# Designing a minibinder against a Mycobacteroides NUDIX hydrolase

A phenylalanine at the start of a short helix is the landmark of this site on a NUDIX hydrolase from Mycobacteroides. Beside it runs a largely hydrophobic stretch of strands, with an arginine at the far edge. The binder is a helical minibinder of 63 residues.

Target sequence: MSFSVGVAGIVINETDVLIIQRADSGTWESSGGVLEHGETFVEGVRREVLEETGVIVDVHELAVCYLNTSKHVVALAFRCTPQSGTPRPGAESLAVQWVPVAEAVARLNPVFAIRVSDALRPSGQPAVCHHDGVTLIDCRPQGR

Starting binder sequence: MDKAFKQVVKTLKKAIKKALKEGNEELAEDFAIILLPVLNQYDPEKYANMTVEELIIEVAKEQ

Here is the predicted structure of the unmutated complex.
Amino acid sequence: MSFSVGVAGIVINETDVLIIQRADSGTWESSGGVLEHGETFVEGVRREVLEETGVIVDVHELAVCYLNTSKHVVALAFRCTPQSGTPRPGAESLAVQWVPVAEAVARLNPVFAIRVSDALRPSGQPAVCHHDGVTLIDCRPQGR
Amino acid sequence: MDKAFKQVVKTLKKAIKKALKEGNEELAEDFAIILLPVLNQYDPEKYANMTVEELIIEVAKEQ
Repeated sequence: MSFSVGVAGIVINETDVLIIQRADSGTWESSGGVLEHGETFVEGVRREVLEETGVIVDVHELAVCYLNTSKHVVALAFRCTPQSGTPRPGAESLAVQWVPVAEAVARLNPVFAIRVSDALRPSGQPAVCHHDGVTLIDCRPQGR
Repeated sequence: MDKAFKQVVKTLKKAIKKALKEGNEELAEDFAIILLPVLNQYDPEKYANMTVEELIIEVAKEQ
């Protein structure tokens, strides 16, 4: 069974997180997309964040893994910090904003909102979250 | 080799070993399902035909 691999950048500056409004759906999400042929994880995350937000990031540790077994998709979300650039929408984004974490959790697509909280947790074992693209089914280990 | 790749692989292998030690085979399988395509991106000659069960066995033997 073969899974496709996507990456996401949860870009944090102190207690703010960078969120984008997707042009195709109007929903708010972290930056991310499918790895291109020949890309490393760092290259893919940096590329997606730059394209969608105008921000160049340092890519840090893996925070959460999202697993969609019905569509055979894995998404790896990395904690990132801004290096340079001023936020602006790209071709695939309607808006780009720095917001406090609590506001981000309330506004992000609820399937993926936990990505933000996981990036702020102390380091350790990453969470694995099962979903079907619409509904978050389960995350392990369970949060408190 | 990219530092982020090495970190992801190390983190996922550690998660598999911890899940096995705790007797949580389902969680170990979840992490292996995630790790296998990651490794395949890097070294398809070794991993393209490896099963999740074979990967868990290999990870469990390491150290």

All structures and changes in binding described here come from computation, and none has been measured. Each candidate is compared with the baseline, the best design up to that point.

At the start, the binder's F5, V8 and V38 gather around that phenylalanine, the target's F41. The binder's second helix lies along the strands, and its E26 and D30 pair with the target's R140.

## The hydrophobic face and its borders

The first candidate carries D2V. The binder's D2, in the loop before the first helix, hydrogen bonds to the target's T40 and rests against T40 and V42. Predicted affinity falls, and the variant cannot be placed reliably on the target. Valine has no polar group to accept a hydrogen bond, which may explain the loss.

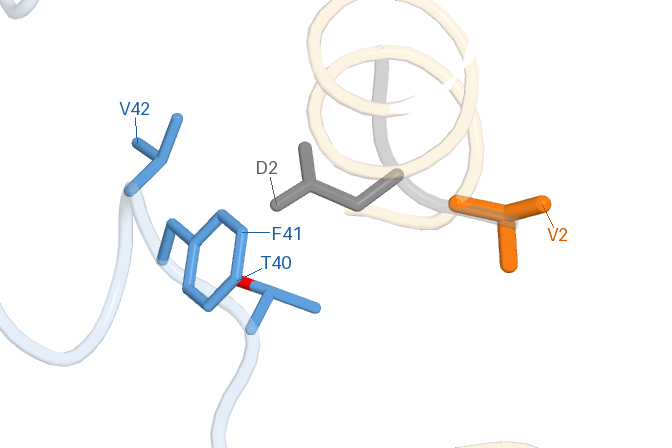
D2V near the target's T40, F41 and V42, with the old side chain in gray, the new one in orange and target residues in blue. Each close-up shows one of several predicted models, with close polar atoms joined by dashes; only those that persist from model to model count as bonds in the text.

V8L lengthens a first-helix side chain that nestles among the target's F41, L62 and F78. The replacement is predicted to weaken binding, and no dependable binding arrangement emerges. Leucine is still hydrophobic, so the likely problem is its size or shape in a space that valine already fills.

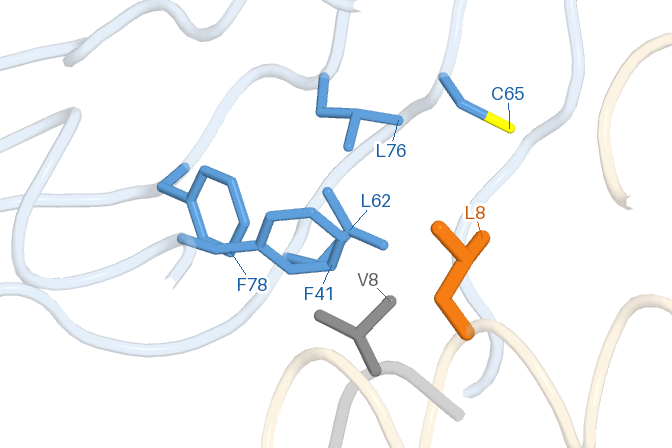
V8L with the target's F41, L62, C65, L76 and F78.

Farther along that helix, A15S adds a hydroxyl to an alanine that only grazes the target's Q125. This candidate scores level with the baseline and is not kept. Serine brushes Q125 and P126, and the binder's D30 settles against the target's H130. With no hydrogen bond for the hydroxyl, one small residue seems as suitable as the other.

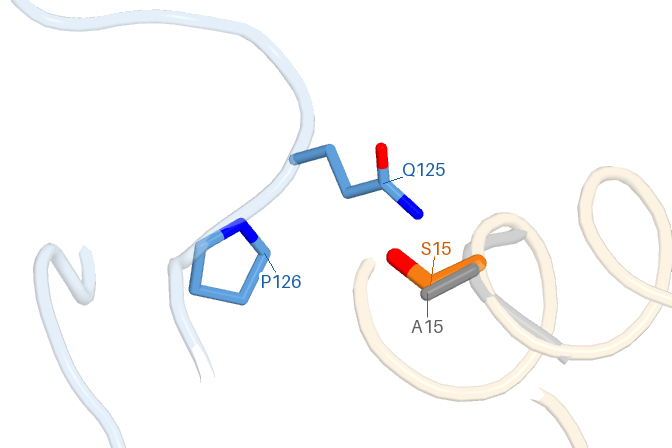
A15S beside the target's Q125 and P126.

In the second helix, I34M replaces an isoleucine lying on the target's C65, V74 and V128. Predicted affinity is essentially unchanged, so isoleucine stays. Methionine keeps those partners and reaches the target's Y66 and L67, while the binder's A4 and Q7 gain contacts. However, the binder loses the D2 hydrogen bond, the E26 salt bridge and V8's contact with the target's F78. The gains and losses may simply cancel.

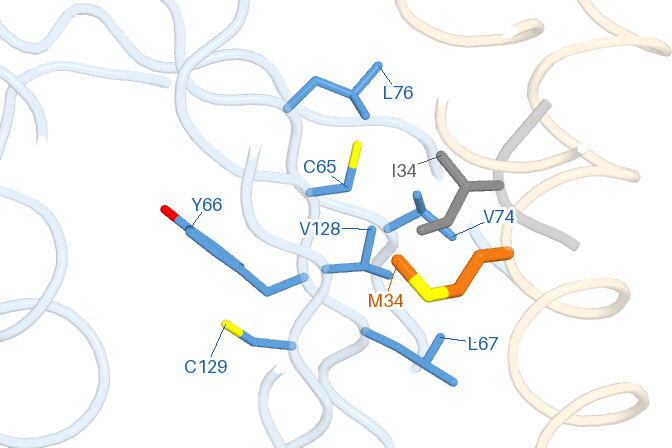
I34M among the target's C65, Y66, L67, V74 and V128.

## The rim and the patch around the target's R140

D2T and L12E arrive together. The binder's D2 is the hydrogen-bond partner of the target's T40, and L12, in the first helix, lightly meets the target's C65. The pair scores below the baseline, with no trustworthy placement. Threonine, like valine earlier, removes the charge at position 2, and glutamate brings a charge close to a hydrophobic surface. Either could be responsible.

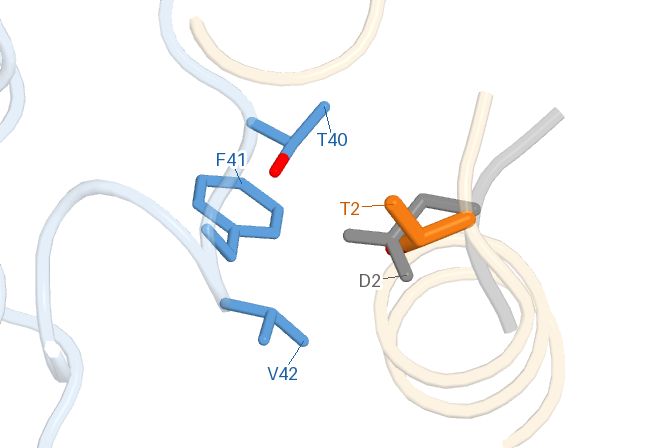
D2T, overlaid on the earlier design's pose, with the target's T40, F41 and V42.

K18Q neutralizes a first-helix lysine that has only glancing contact with the target's Q125. Predicted affinity falls, and the binder's position becomes uncertain. So faint a contact does not explain the result.

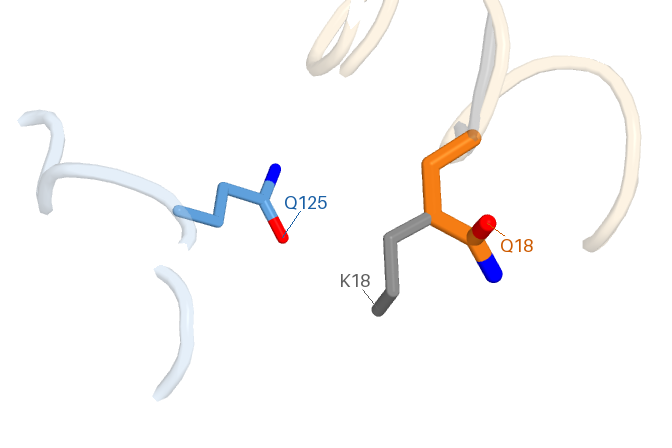
K18Q, overlaid on the earlier design's pose, near the target's Q125.

The next candidate combines E26P and Q41H, at opposite ends of the second helix. The binder's E26 leans on the target's R140 and forms a salt bridge with it, whereas Q41 has no consistent partner. Together the replacements are predicted to weaken binding, and the complex has no reliable structure. Proline cannot form the salt bridge and constrains the backbone, making it a plausible cause, though it is not tested alone.

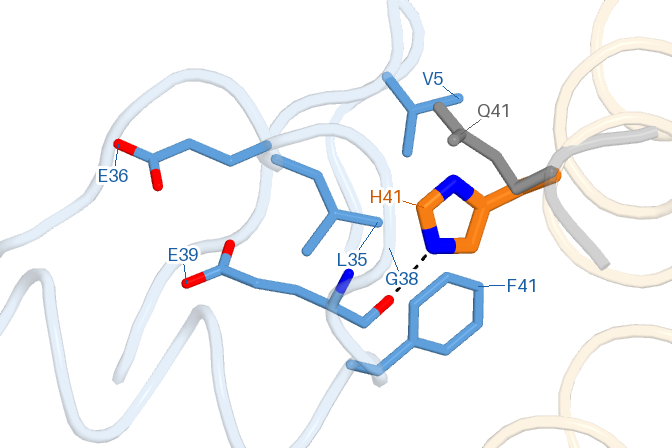
Q41H with the target's V5, L35, E36, E39 and F41.

D30S shortens a second-helix aspartate that hydrogen bonds to the target's H130 and pairs with R140. This candidate scores below the baseline and finds no convincing position on the target. Serine is uncharged and has less reach, so it probably cannot sustain the same polar links.

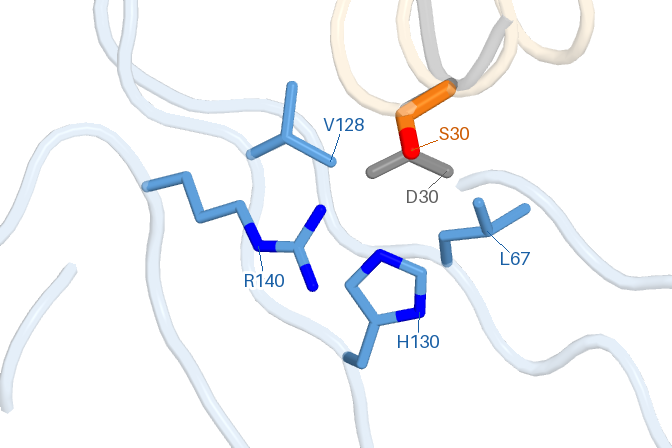
D30S, overlaid on the earlier design's pose, with the target's L67, V128, H130 and R140.

Next door, F31R exchanges the aromatic ring resting on the target's V128 for a long, positive side chain. Predicted affinity falls, again without a dependable structure. Arginine is likely a poor cover for the nonpolar valine, and its charge may be unwelcome near the target's R140.

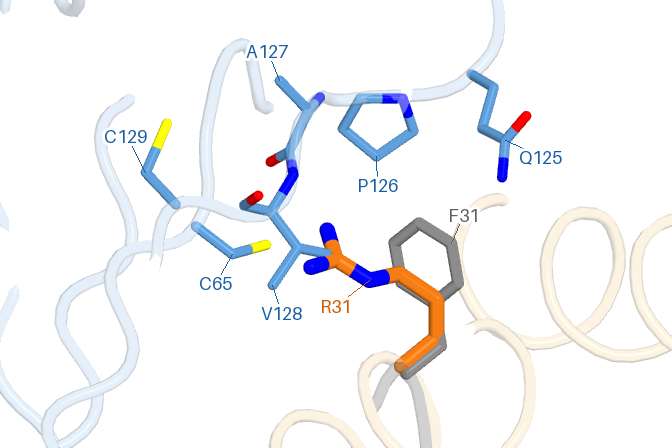
F31R, overlaid on the earlier design's pose, near the target's P126 and V128.

N24D alters the loop between the first two helices, where the binder's asparagine has no lasting contact with the target. Predicted affinity rises, and this candidate becomes the baseline. D24 forms a salt bridge with the target's R140. Elsewhere, the binder's D30, F31 and Q41 gain contact with the target's H130, P126 and V5, respectively, while V8 leaves L62. Aspartate is nearly the same shape as asparagine, so the added charge is the likely benefit.

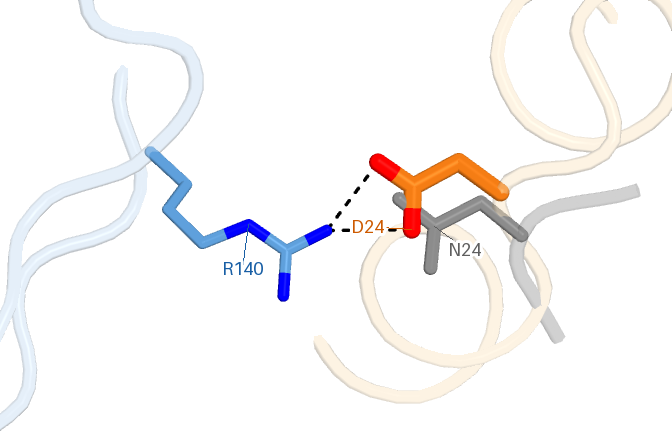
N24D beside the target's R140.

## The two ends of the site

Near the start of the first helix, A4D replaces an alanine that just skims the target's F41 and V42. The replacement is predicted to strengthen binding and joins D24 in the baseline. D4 hydrogen bonds to the target's T40 and to the backbone of F41 and V42, and it also lies against V42. The first turn of a helix exposes backbone NH groups that lack partners within the helix. A carboxylate suits such a spot, which probably accounts for the gain.

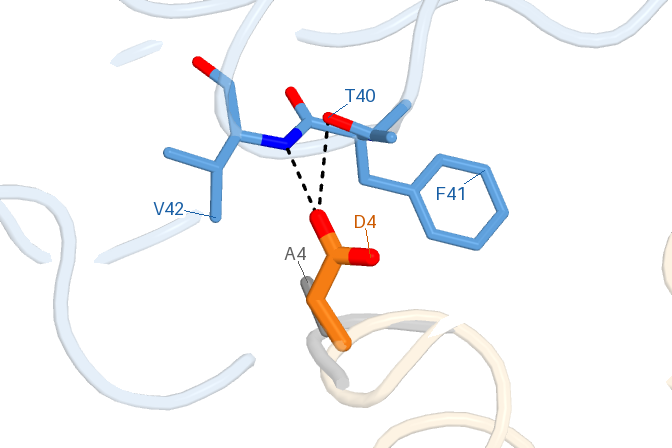
A4D with the target's T40, F41 and V42.

At the other end, L27Y enlarges a second-helix leucine that lies against the target's R140. The candidate scores below the baseline, so leucine stays. Tyrosine contacts the target's V128 and R140 and hydrogen bonds to the R140 backbone. Yet the binder's E26 loses its salt bridge, and F31 loses contact with the target's P126. The ring seems to disturb its neighbors at a cost greater than its own contacts repay.

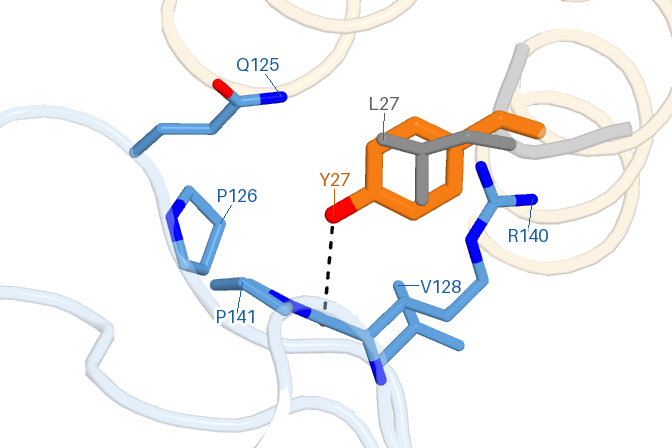
L27Y among the target's P126, V128 and R140.

P37A and Q41H both change the later part of the second helix. The binder's P37 sits against the target's F3, and Q41 now has marginal contact with the target's V5 and L35. Predicted affinity rises, and both replacements are carried forward. A37 keeps F3 and adds the target's V74, while H41 rests firmly on V5 and L35. The binder's D4 also meets the target's F41, and its Y42 meets L35.

Removing proline may let the helix form more regularly, and histidine offers a flat ring to nonpolar neighbors. Neither can be credited alone. The result does show that H41 can be accommodated, which adds to the suspicion that E26P hurt the earlier pair.

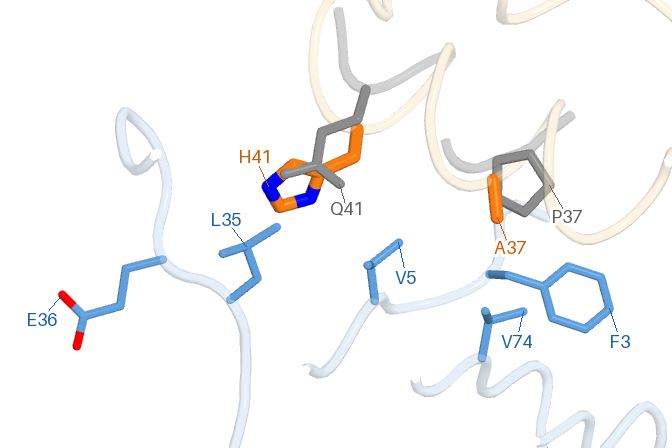
P37A and Q41H with the target's F3, V5, L35 and V74.

## The outer helix and the flanks of the hydrophobic face

K46E reverses a charge in the third helix, at a lysine with no regular partner on the target. Predicted affinity holds steady, and the baseline keeps lysine. Glutamate finds no partner either, so this position appears to lie outside the interface.

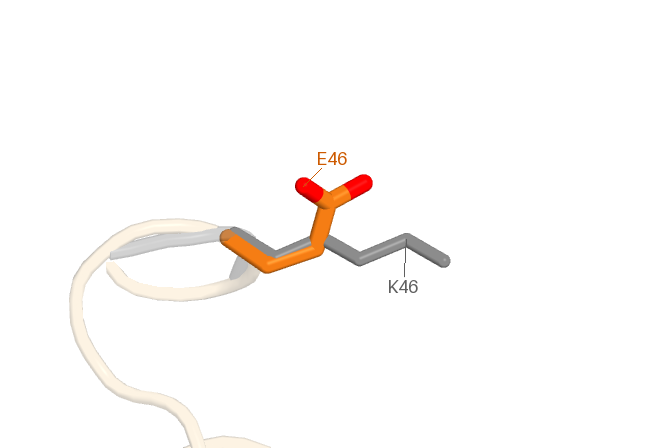
K46E, with no target residue close enough to be drawn.

Another candidate pairs F31R with H41F. In the baseline, the binder's F31 covers the target's P126 and V128, and H41 lies on the target's V5 and L35. Predicted affinity falls sharply. Neither new side chain maintains contact with the target, and the binder's D30 comes away from V128. F31R was already unfavorable alone and may account for much of the loss, leaving the effect of phenylalanine at binder position 41 unresolved.

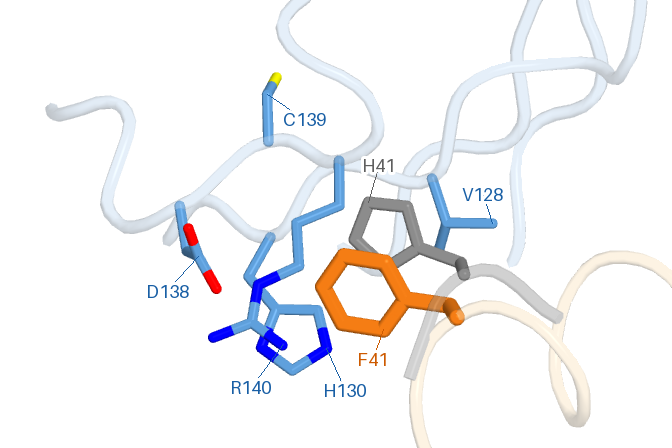
H41F, with the old binder overlaid on the new pose, shown with the target's V128, H130, D138, C139 and R140.

F5I changes a first-helix phenylalanine that by now has only slight contact with the target's F41. This candidate scores above the baseline and replaces it. I5 fits against the target's T40 and F41. The binder's D4 trades side-chain packing against F41 for packing against T40, and its Y42 reaches the target's E39. A compact, branched side chain probably fits this corner more closely than the ring does.

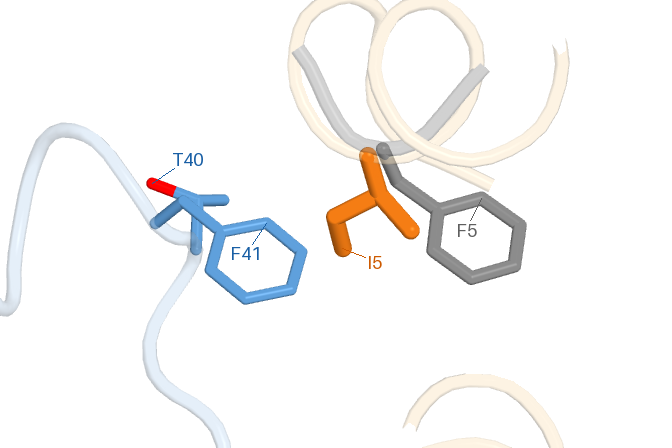
F5I beside the target's T40 and F41.

K14R keeps the positive charge at a first-helix position with no persistent target contact. Predicted affinity shows no clear change, and lysine is retained. Arginine merely brushes the target's G124, apparently too lightly to matter.

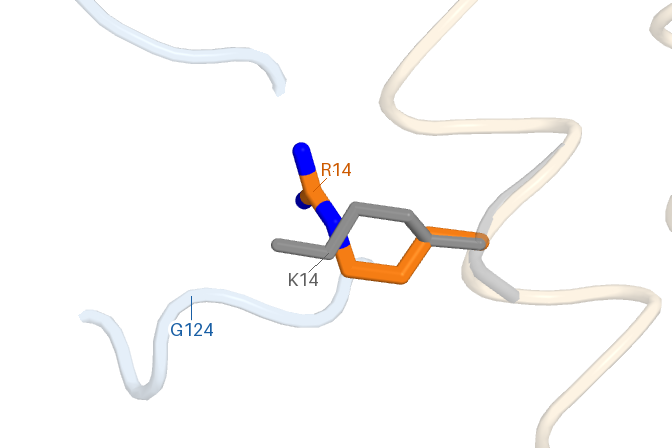
K14R near the target's G124.

## The whole interface

The best design carries A4D, F5I, N24D, P37A and Q41H. It scores far above the starting binder, and its interface is predicted with confidence.

Final binder sequence: MDKDIKQVVKTLKKAIKKALKEGDEELAEDFAIILLAVLNHYDPEKYANMTVEELIIEVAKEQ

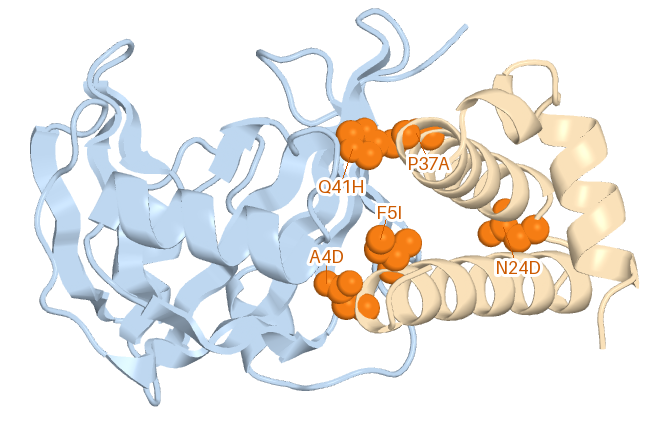
The final complex, with the target in pale blue, the binder in pale orange and side chains that differ from the start as orange spheres.

The predictions favor a hydrophobic middle with acidic side chains at both ends. At one end, the binder's D4 engages the target's T40 and the backbone of F41 and V42, with D2 alongside. At the other, the binder's D24 and E26 pair with the target's R140. Nearby, the binder's D30 hydrogen bonds to H130, although its original salt bridge is absent from the final model.

In the middle, the preference is for closely fitting nonpolar side chains. The binder's I5, V8 and V38 surround the target's F41, its F31 covers P126 and V128, and its I33 and I34 lie along the strands. The binder's A37 and H41, favored as a pair, extend the contact over the target's F3, V74, V5 and L35, with Y42 beside them. Binder positions 14, 15, 34 and 46 tolerate the replacements tried, without predicted gain.

The predictions argue against leucine at binder position 8, tyrosine at 27 and arginine at 31. They also favor keeping the aspartates at 2 and 30 and, for reasons the contacts leave unclear, the lysine at 18. Above all, they favor new contacts that leave the existing salt bridges and hydrophobic packing largely intact.